# Mutating a nanobody against 4,4'-diaponeurosporenoate glycosyltransferase

The target is 4,4'-diaponeurosporenoate glycosyltransferase, or possibly one domain of it.

Target sequence: MSVIERVGVVVPARDEAALLPRCLGALDAATEWLRVKRPHVRVSVMVVLDSCVDASAVAVGRHPDVLIAPTSAGNVGAARQTGVRRLVVAAAPDWFATTDADSAVPVDWLVHQVDAAASGLHLLLGTVVPDDTEITAPQFARWQARHSDGDGHGYVYGANLGFSRRALDATGGFRPLPAHEDVDFAERVKAVGLRWAASAALPVLTSARTIGRTPDGFAGYLRDDLDGRPVRGA

Starting nanobody: QVQLVESGGGLVRPGGSLRLSCAASGSILRLRVVGWYRQAPGKQRELVARINYVGSTKYADSVKGRFTISRDNAKNAVYLQMNSLKPEDTAVYYCNAISFYSPSRDYWGQGTQVTVSS

Predicted structure:
């Protein structure tokens, strides 16, 4: 059983002024819930503002305890790497978790992360769920059919990823890849032989609406299903 | 396992109001989505309203502006406030939930009858 005392959360953000308040509000609720449930664990949240030209900095500024790191890389892997490196210096976390600025974590999320770490895991692979108010019922049903796996699922999502300081040190962290930087990191943690698990519990709610990001990403997937048929009988 | 129990159904005149409640066997904080469906005789079960854990709601077009779904964590309950009821709202109303911990499984209550008639 590992003792976990400090958790660092990295949130890469690029032009997310509209969704950052919900993201940070959810993290505030999860942090307060962790304080009640595991009072000796400290949480530091780092938002990495990557090439922002909107009011994202203003949105983060409304949360005075949130740490901020600017970058101009234009790359989510580089942004996550900046975030973890800055957190090592600022707070020396035992455990790291990532989510995205367009996402909202469940209230139990940090308790789940801490408990996974305390059980001896070095990597926790979570799942996501789209905000179904942003898509049609047929789009959501098609997403569910493709992503309805239980524990032991085969997915890696940067919006719901946890890892130990040892996993970070053993792998060097995130690379600035054009795509799949989260998969690359997870595979390198597995390759060094550290214990890991895939959990379907506590999926992170994520936005389905992203324009100009990655055409092969989650938002591009949903856009390709614009003509989906209604689900018959429910 | 999650058990859901509906209450608050009954007979009401057109234009009246009812408030349905859904109680869960455990904490509603463990529920990702809670919603209300209804089924009238000879018809398919249809979504009425649902609410997720961040407060986002979705309503059937036929009830928008008349029905309001809400959650109350302190009372551990989800409510459906039904105003301006019409005879077309007559149905058995079912509470439905999806758990954070069993995300591929829906849980259903036994239903409560709502009857709107003169």
């Amino acid at each position: 059983m590992s003792v976990i005392e400090r958790v660092g959360v990295v949130v890469p953000a690029r032009d997310e002024a509209a969704l950052l308040p919900r993201c940070l509000g959810a993290l505030d609720a999860a942090t307060e819930w962790l304080r009640v449930k595991r009072p000796h664990v400290r949480v530091s949240v780092m938002v990495v503002l990557d090439s922002c030209v909107d009011a994202s900095a203003v949105a983060v500024g409304r949360h005075p305890d949130v740490l901020i790191a600017p970058t101009s890389a234009g790359n989510v892997g580089a942004a996550r790497q900046t975030g973890v490196r800055r957190l090592v210096v600022a707070a020396a976390p035992d455990w790291f978790a990532t989510t995205d600025a367009d996402s909202a974590v469940p209230v139990d999320w940090l308790v789940h992360q801490v408990d996974a770490a305390a059980s001896g895991l070095h990597l926790l692979l979570g799942t996501v769920v789209p905000d179904d108010t942003e898509i049609t019922a047929p789009q959501f049903a098609r997403w569910q059919a493709r992503h309805s796996d239980g524990d032991g699922h085969g997915y890696v999502y940067g919006a719901n990823l946890g890892f130990s300081r040892r996993a970070l040190d053993a792998t060097g962290g995130f690379r600035p890849l054009p795509a799949h930087e989260d998969v690359d990191f997870a595979e390198r943690v597995k390759a060094v032989g550290l214990r890991w698990a895939a959990s379907a519990a506590l999926p992170v709610l994520t936005s389905a609406r992203t324009i100009g990001r990655t055409p092969d990403g989650f938002a591009g997937y949903l856009r390709d299903d614009l003509d989906g048929r209604p689900v018959r009988g429910a | 396992q999650v058990q859901l129990v509906e209450s608050g159904g009954g007979l009401v005149r057109p234009g009246g109001s009812l408030r349905l409640s859904c109680a869960a066997s455990g904490s509603i904080l463990r529920l990702r989505v809670v919603g209300w469906y209804r089924q009238a005789p000879g018809k398919q079960r249809e979504l009425v309203a649902r609410i997720n854990y961040v407060g986002s709601t979705k309503y059937a077009d036929s009830v928008k502006g008349r029905f309001t779904i809400s959650r109350d964590n302190a009372k551990n309950a989800v409510y459906l406030q039904m105003n301006s009821l019409k005879p077309e709202d007559t149905a058995v109303y079912y509470c439905n939930a999806i758990s954070f911990y069993s995300p591929s499984r829906d849980y259903w209550g036994q239903g409560t009858q709502v009857t709107v008639s003169s």

The site combines a nonpolar stretch (Val105, Pro106, Leu202, Leu205) with the acidic residues Asp108 and Asp132. Residues are numbered sequentially along each chain, not by an antibody scheme. All structures, and all judgments of whether binding rises, falls or holds, are computed rather than measured.

## Leucine at 54

Here leucine in place of Val54, in CDR2, is examined. Predicted binding is enhanced. Valine rests against the target's Arg22 and Leu205, and the longer leucine also reaches its Ala104, probably filling the space better. CDR3 gains contacts with target Phe140, Gln144 and Pro203, although the binder's Tyr53 loses a hydrogen bond and its Tyr101 leaves target Ala201. This mutant becomes the current lead.

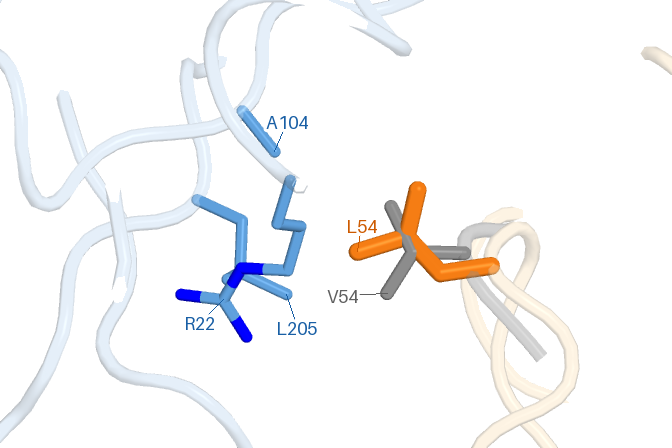
Leucine (orange) in place of Val54 (gray), beside the target's Arg22, Ala104 and Leu205 (blue). The close-ups each come from a single predicted structure, whose polar contacts are dashed; some don't hold up in repeat predictions, and the text doesn't count them.

## Tyrosine at 54, aspartate at 56 and 101

With tyrosine in place of Leu54 and aspartate in place of both Ser56 (CDR2) and Tyr101 (CDR3), affinity will probably fall sharply. No reliable pose emerges. Ser56 only grazes the target, but Tyr101 hydrogen-bonds to target Asp108, which an aspartate might repel. The mutations' separate effects are unknown, and the lead is unchanged.

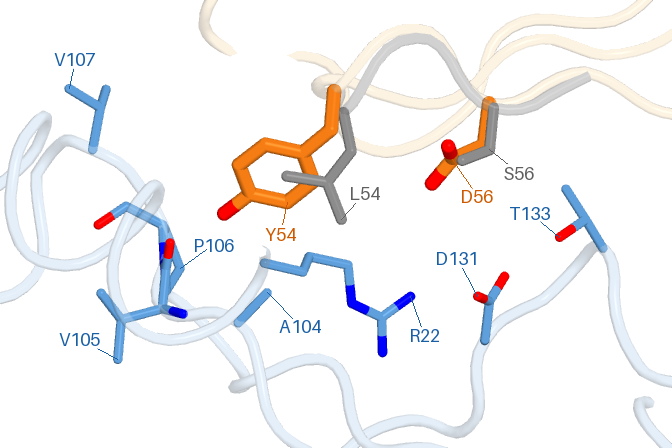
Tyrosine at 54 and aspartate at 56, overlaid on the lead's pose near target Arg22, Ala104 and Thr133.

## Serine at 53

Serine in place of Tyr53, in CDR2, is worth a look, because it greatly impairs predicted binding. Tyrosine lies against the target's Pro106 and Leu205 and hydrogen-bonds to the backbone of its Ala104. The mutant cannot be placed with confidence and is dropped. Serine keeps a hydroxyl, but is probably too short to make that bond or cover the nonpolar surface.

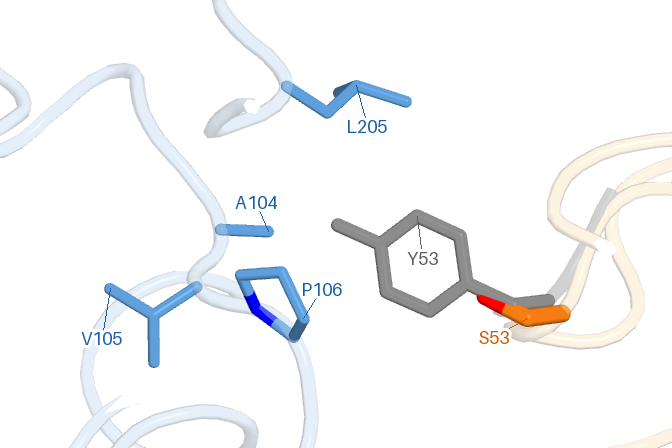
Serine in place of Tyr53, overlaid on the lead's pose by target Ala104, Pro106 and Leu205.

## Arginine at 52, methionine at 58, leucine at 104

Next come arginine in place of Asn52 and methionine in place of Lys58, both in CDR2, with leucine in place of Ser104 in CDR3. The predicted verdict is a much poorer binder with an uncertain pose, so the lead stays. Methionine cannot reproduce lysine's hydrogen bond to the backbone of target Ile135. Asn52 and Ser104 make only glancing contact, and their larger replacements may not fit.

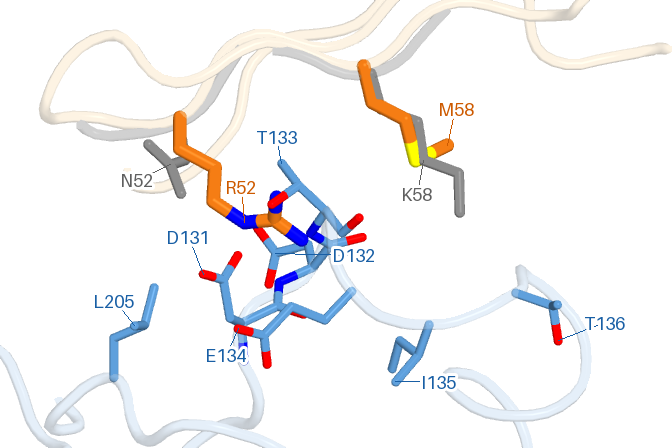
Arginine at 52 and methionine at 58, overlaid on the lead's pose along target Asp131 to Thr136.

## Glycine at 32, phenylalanine at 53, valine at 54

This mutant has glycine in place of Arg32 (CDR1), phenylalanine in place of Tyr53 and valine in place of Leu54. Computed binding is greatly diminished, and no dependable pose is found. Glycine has no side chain to lay on target Val129, phenylalanine lacks tyrosine's hydroxyl, and valine undoes the earlier gain. Blame cannot be apportioned, and none is kept.

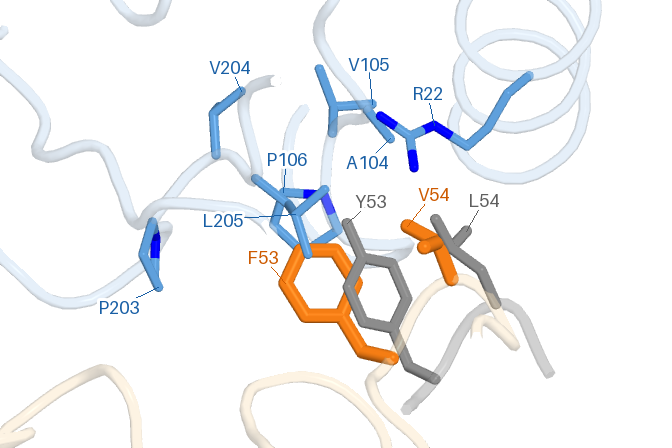
Phenylalanine at 53 and valine at 54, near target Arg22, Ala104 and Leu205.

## Isoleucine at 32, leucine at 53, asparagine at 101

Given isoleucine in place of Arg32, leucine in place of Tyr53 and asparagine in place of Tyr101, affinity is expected to drop steeply. The pose is unresolved. Removing the rings that lie on target Pro106, Leu205 and Leu202 is a plausible cause, though no mutation is tested alone. The lead stands.

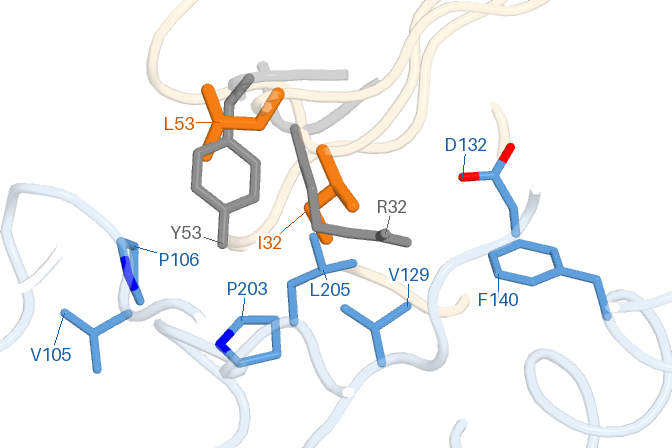
Isoleucine at 32 and leucine at 53, with target Pro106, Val129 and Leu205.

## Asparagine at 30

Asparagine in place of Arg30, in CDR1, merits attention because it improves predicted binding. Arginine has no consistent partner, and asparagine merely brushes target Asp108, against which the binder's Tyr101 now packs. These small shifts do not clearly explain the gain. The mutant becomes the current lead.

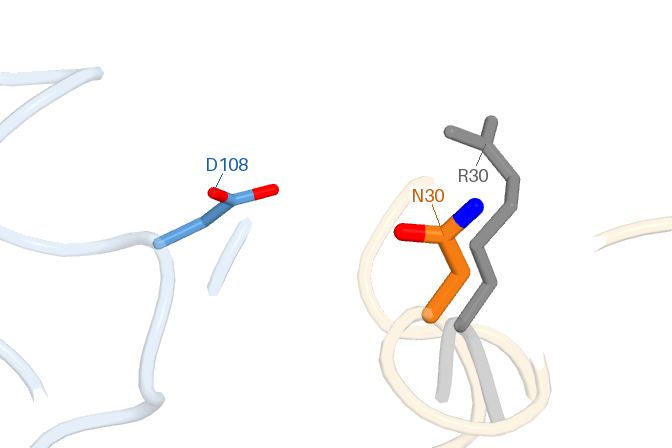
Asparagine in place of Arg30, near target Asp108.

## Phenylalanine at 53 and 54, tyrosine at 58

The next entry has phenylalanine in place of both Tyr53 and Leu54, and tyrosine in place of Lys58. The computed verdict is a severely impaired binder without a credible pose. The side chains that hydrogen-bond to the backbone at target Ala104 and Ile135 are both replaced, and a ring at 54 may crowd target Arg22. The lead is retained.

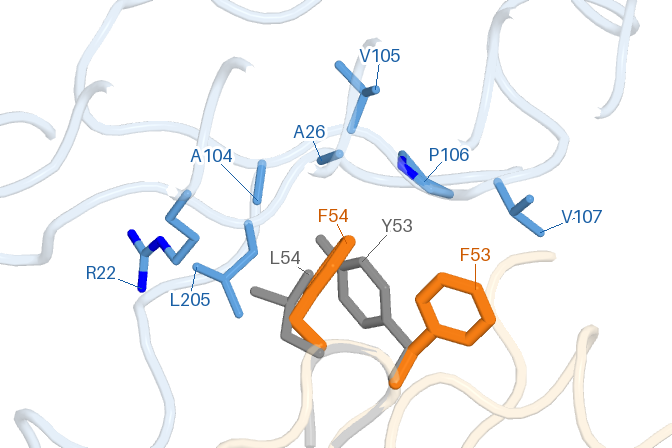
Phenylalanine at 53 and 54, overlaid on the lead's pose near target Arg22, Ala104 and Leu205.

## Isoleucine at 32, phenylalanine at 53, alanine at 104

Here isoleucine in place of Arg32, phenylalanine in place of Tyr53 and alanine in place of Ser104 are examined. Modelled binding is enhanced, and all three enter the current lead.

Isoleucine keeps the contact with target Val129 but gives up the salt bridge to Asp132 and hydrogen bond to Gln144 that arginine makes in the preceding lead. Phenylalanine loses tyrosine's hydrogen bond and packs against target Ala104, Val105 and Leu205. Alanine, like serine, touches target Ser148. Elsewhere, the binder's Val33 moves onto target Asp132, its Val33 and Arg50 leave Phe140, and its Leu54 leaves Leu205.

Nonpolar packing may outweigh the lost polar bonds, but no single mutation can be credited. Ile32 and Phe53 both appeared in poorer mutants, so a failed combination need not condemn each member.

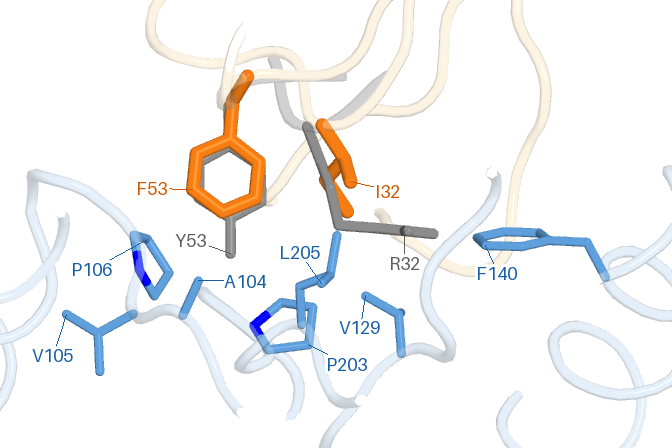
Phenylalanine at 53 and isoleucine at 32, with target Ala104, Val105, Val129 and Leu205.

## Glutamine at 52, alanine at 53, threonine at 98

With glutamine in place of Asn52, alanine in place of Phe53 and threonine in place of Ile98 (CDR3), affinity will probably decrease greatly. No pose is trustworthy, and the lead stays. Alanine removes the ring, echoing the serine mutant. Glutamine may also disturb asparagine's hydrogen bond to target Asp132, while threonine offers target Phe140 less nonpolar surface.

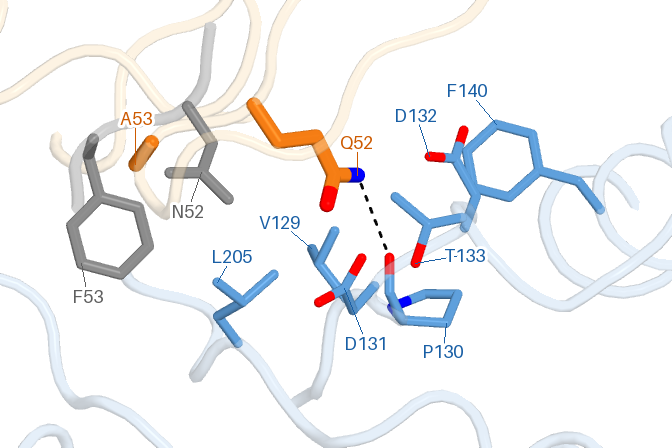
Glutamine at 52 and alanine at 53, near target Asp132 and Leu205.

## Tryptophan at 54, phenylalanine at 101, asparagine at 104

Tryptophan in place of Leu54, phenylalanine in place of Tyr101 and asparagine in place of Ala104 are instructive together, because they badly impair predicted binding. The mutant has no convincing pose and is set aside. Tryptophan may be too bulky beside target Arg22, phenylalanine cannot hydrogen-bond to target Asp108, and asparagine adds size beside target Ser148. Any of these could matter.

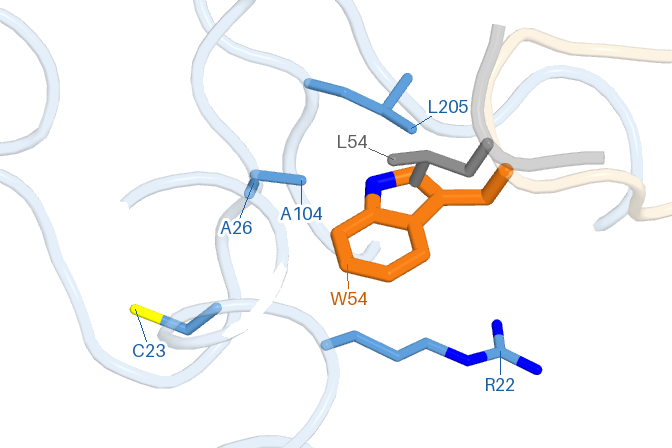
Tryptophan in place of Leu54, near target Arg22, Ala26 and Leu205.

## Tyrosine at 105

This entry has tyrosine in place of Arg105, in CDR3. The predicted verdict is a roughly equivalent binder. Either side chain only skims target Gln144, which probably explains the indifference. The binder's Tyr101 regains target Ala201, while its Val33 loses Asp132. The lead is unchanged.

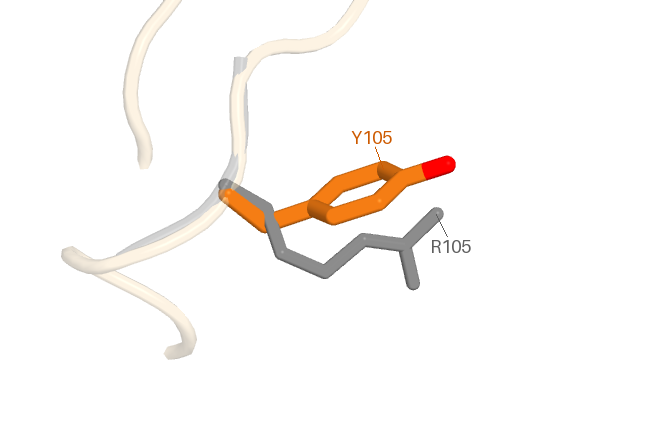
Tyrosine in place of Arg105, with no target residue close enough to draw.

## Lysine at 50

Here lysine in place of Arg50, in CDR2, is examined. Predicted binding is diminished. Lysine keeps the salt bridge to target Asp132 and adds contact with Thr133, as does the binder's Lys58. However, the binder's Asn52 leaves Asp132 and hydrogen-bonds to Asp131 instead. Charge alone seems insufficient, and arginine's broad, flat end may better organize this polar cluster. Arg50 stays.

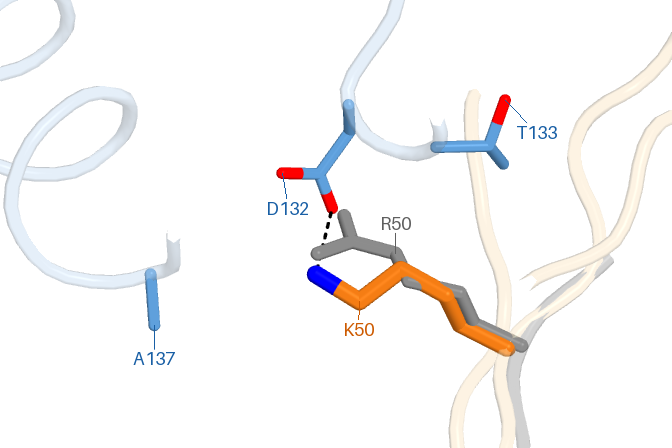
Lysine in place of Arg50, beside target Asp132, Thr133 and Ala137.

## Leucine at 32, histidine at 50, arginine at 104

Given leucine in place of Ile32, histidine in place of Arg50 and arginine in place of Ala104, affinity is expected to decrease. Leucine still meets target Val129, and arginine extends beyond target Ser148 to His147 and Gly150. Histidine, shorter and mostly neutral, touches target Asp132 without forming a salt bridge. That loss is a plausible but unisolated cause, and the lead holds.

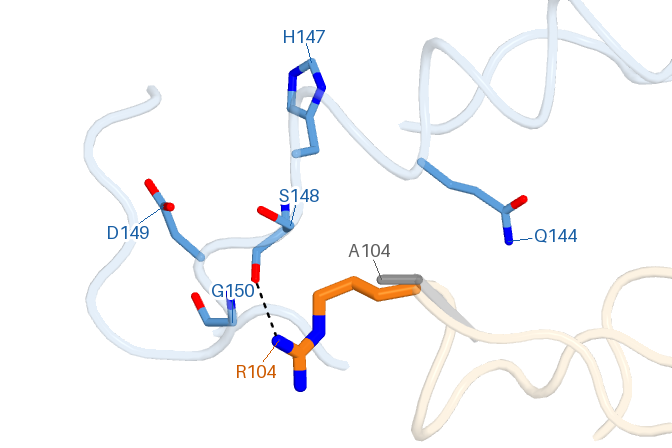
Arginine in place of Ala104, beside target His147, Ser148 and Gly150.

## What the target wants

The best design carries Asn30, Ile32, Phe53, Leu54 and Ala104. It is predicted to bind far better than the starting nanobody, with a confidently modelled interface.

Final nanobody: QVQLVESGGGLVRPGGSLRLSCAASGSILNLIVVGWYRQAPGKQRELVARINFLGSTKYADSVKGRFTISRDNAKNAVYLQMNSLKPEDTAVYYCNAISFYSPARDYWGQGTQVTVSS

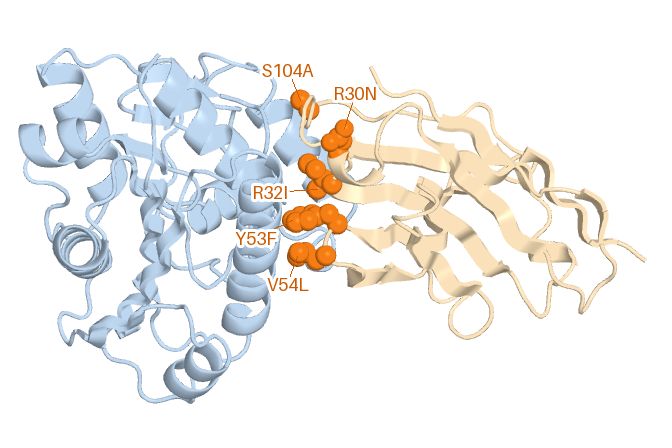
The final complex, with the target pale blue, the binder pale orange and the mutated side chains as orange spheres.

The predictions favor an aromatic ring at binder position 53, over target Ala104, Val105 and Leu205, with leucine beside it at 54. Nonpolar contact continues with Ile32 on target Val129, Ile98 on Phe140, and Phe100 on Pro106 and Leu202, although position 100 is never varied.

For polar anchors, they favor Arg50 and Asn52 at target Asp132, Lys58 at the backbone of Ile135, and Tyr101 at Asp108. Of these, only Arg50 is tested alone. At the margins, asparagine is preferred to arginine at 30, alanine is accepted at 104, and 105 takes arginine or tyrosine.

The clearest things to avoid are serine at 53 and lysine at 50. Rings at 54, larger residues at 104 and replacements for Tyr101 also fare poorly in the predictions, but only alongside other mutations.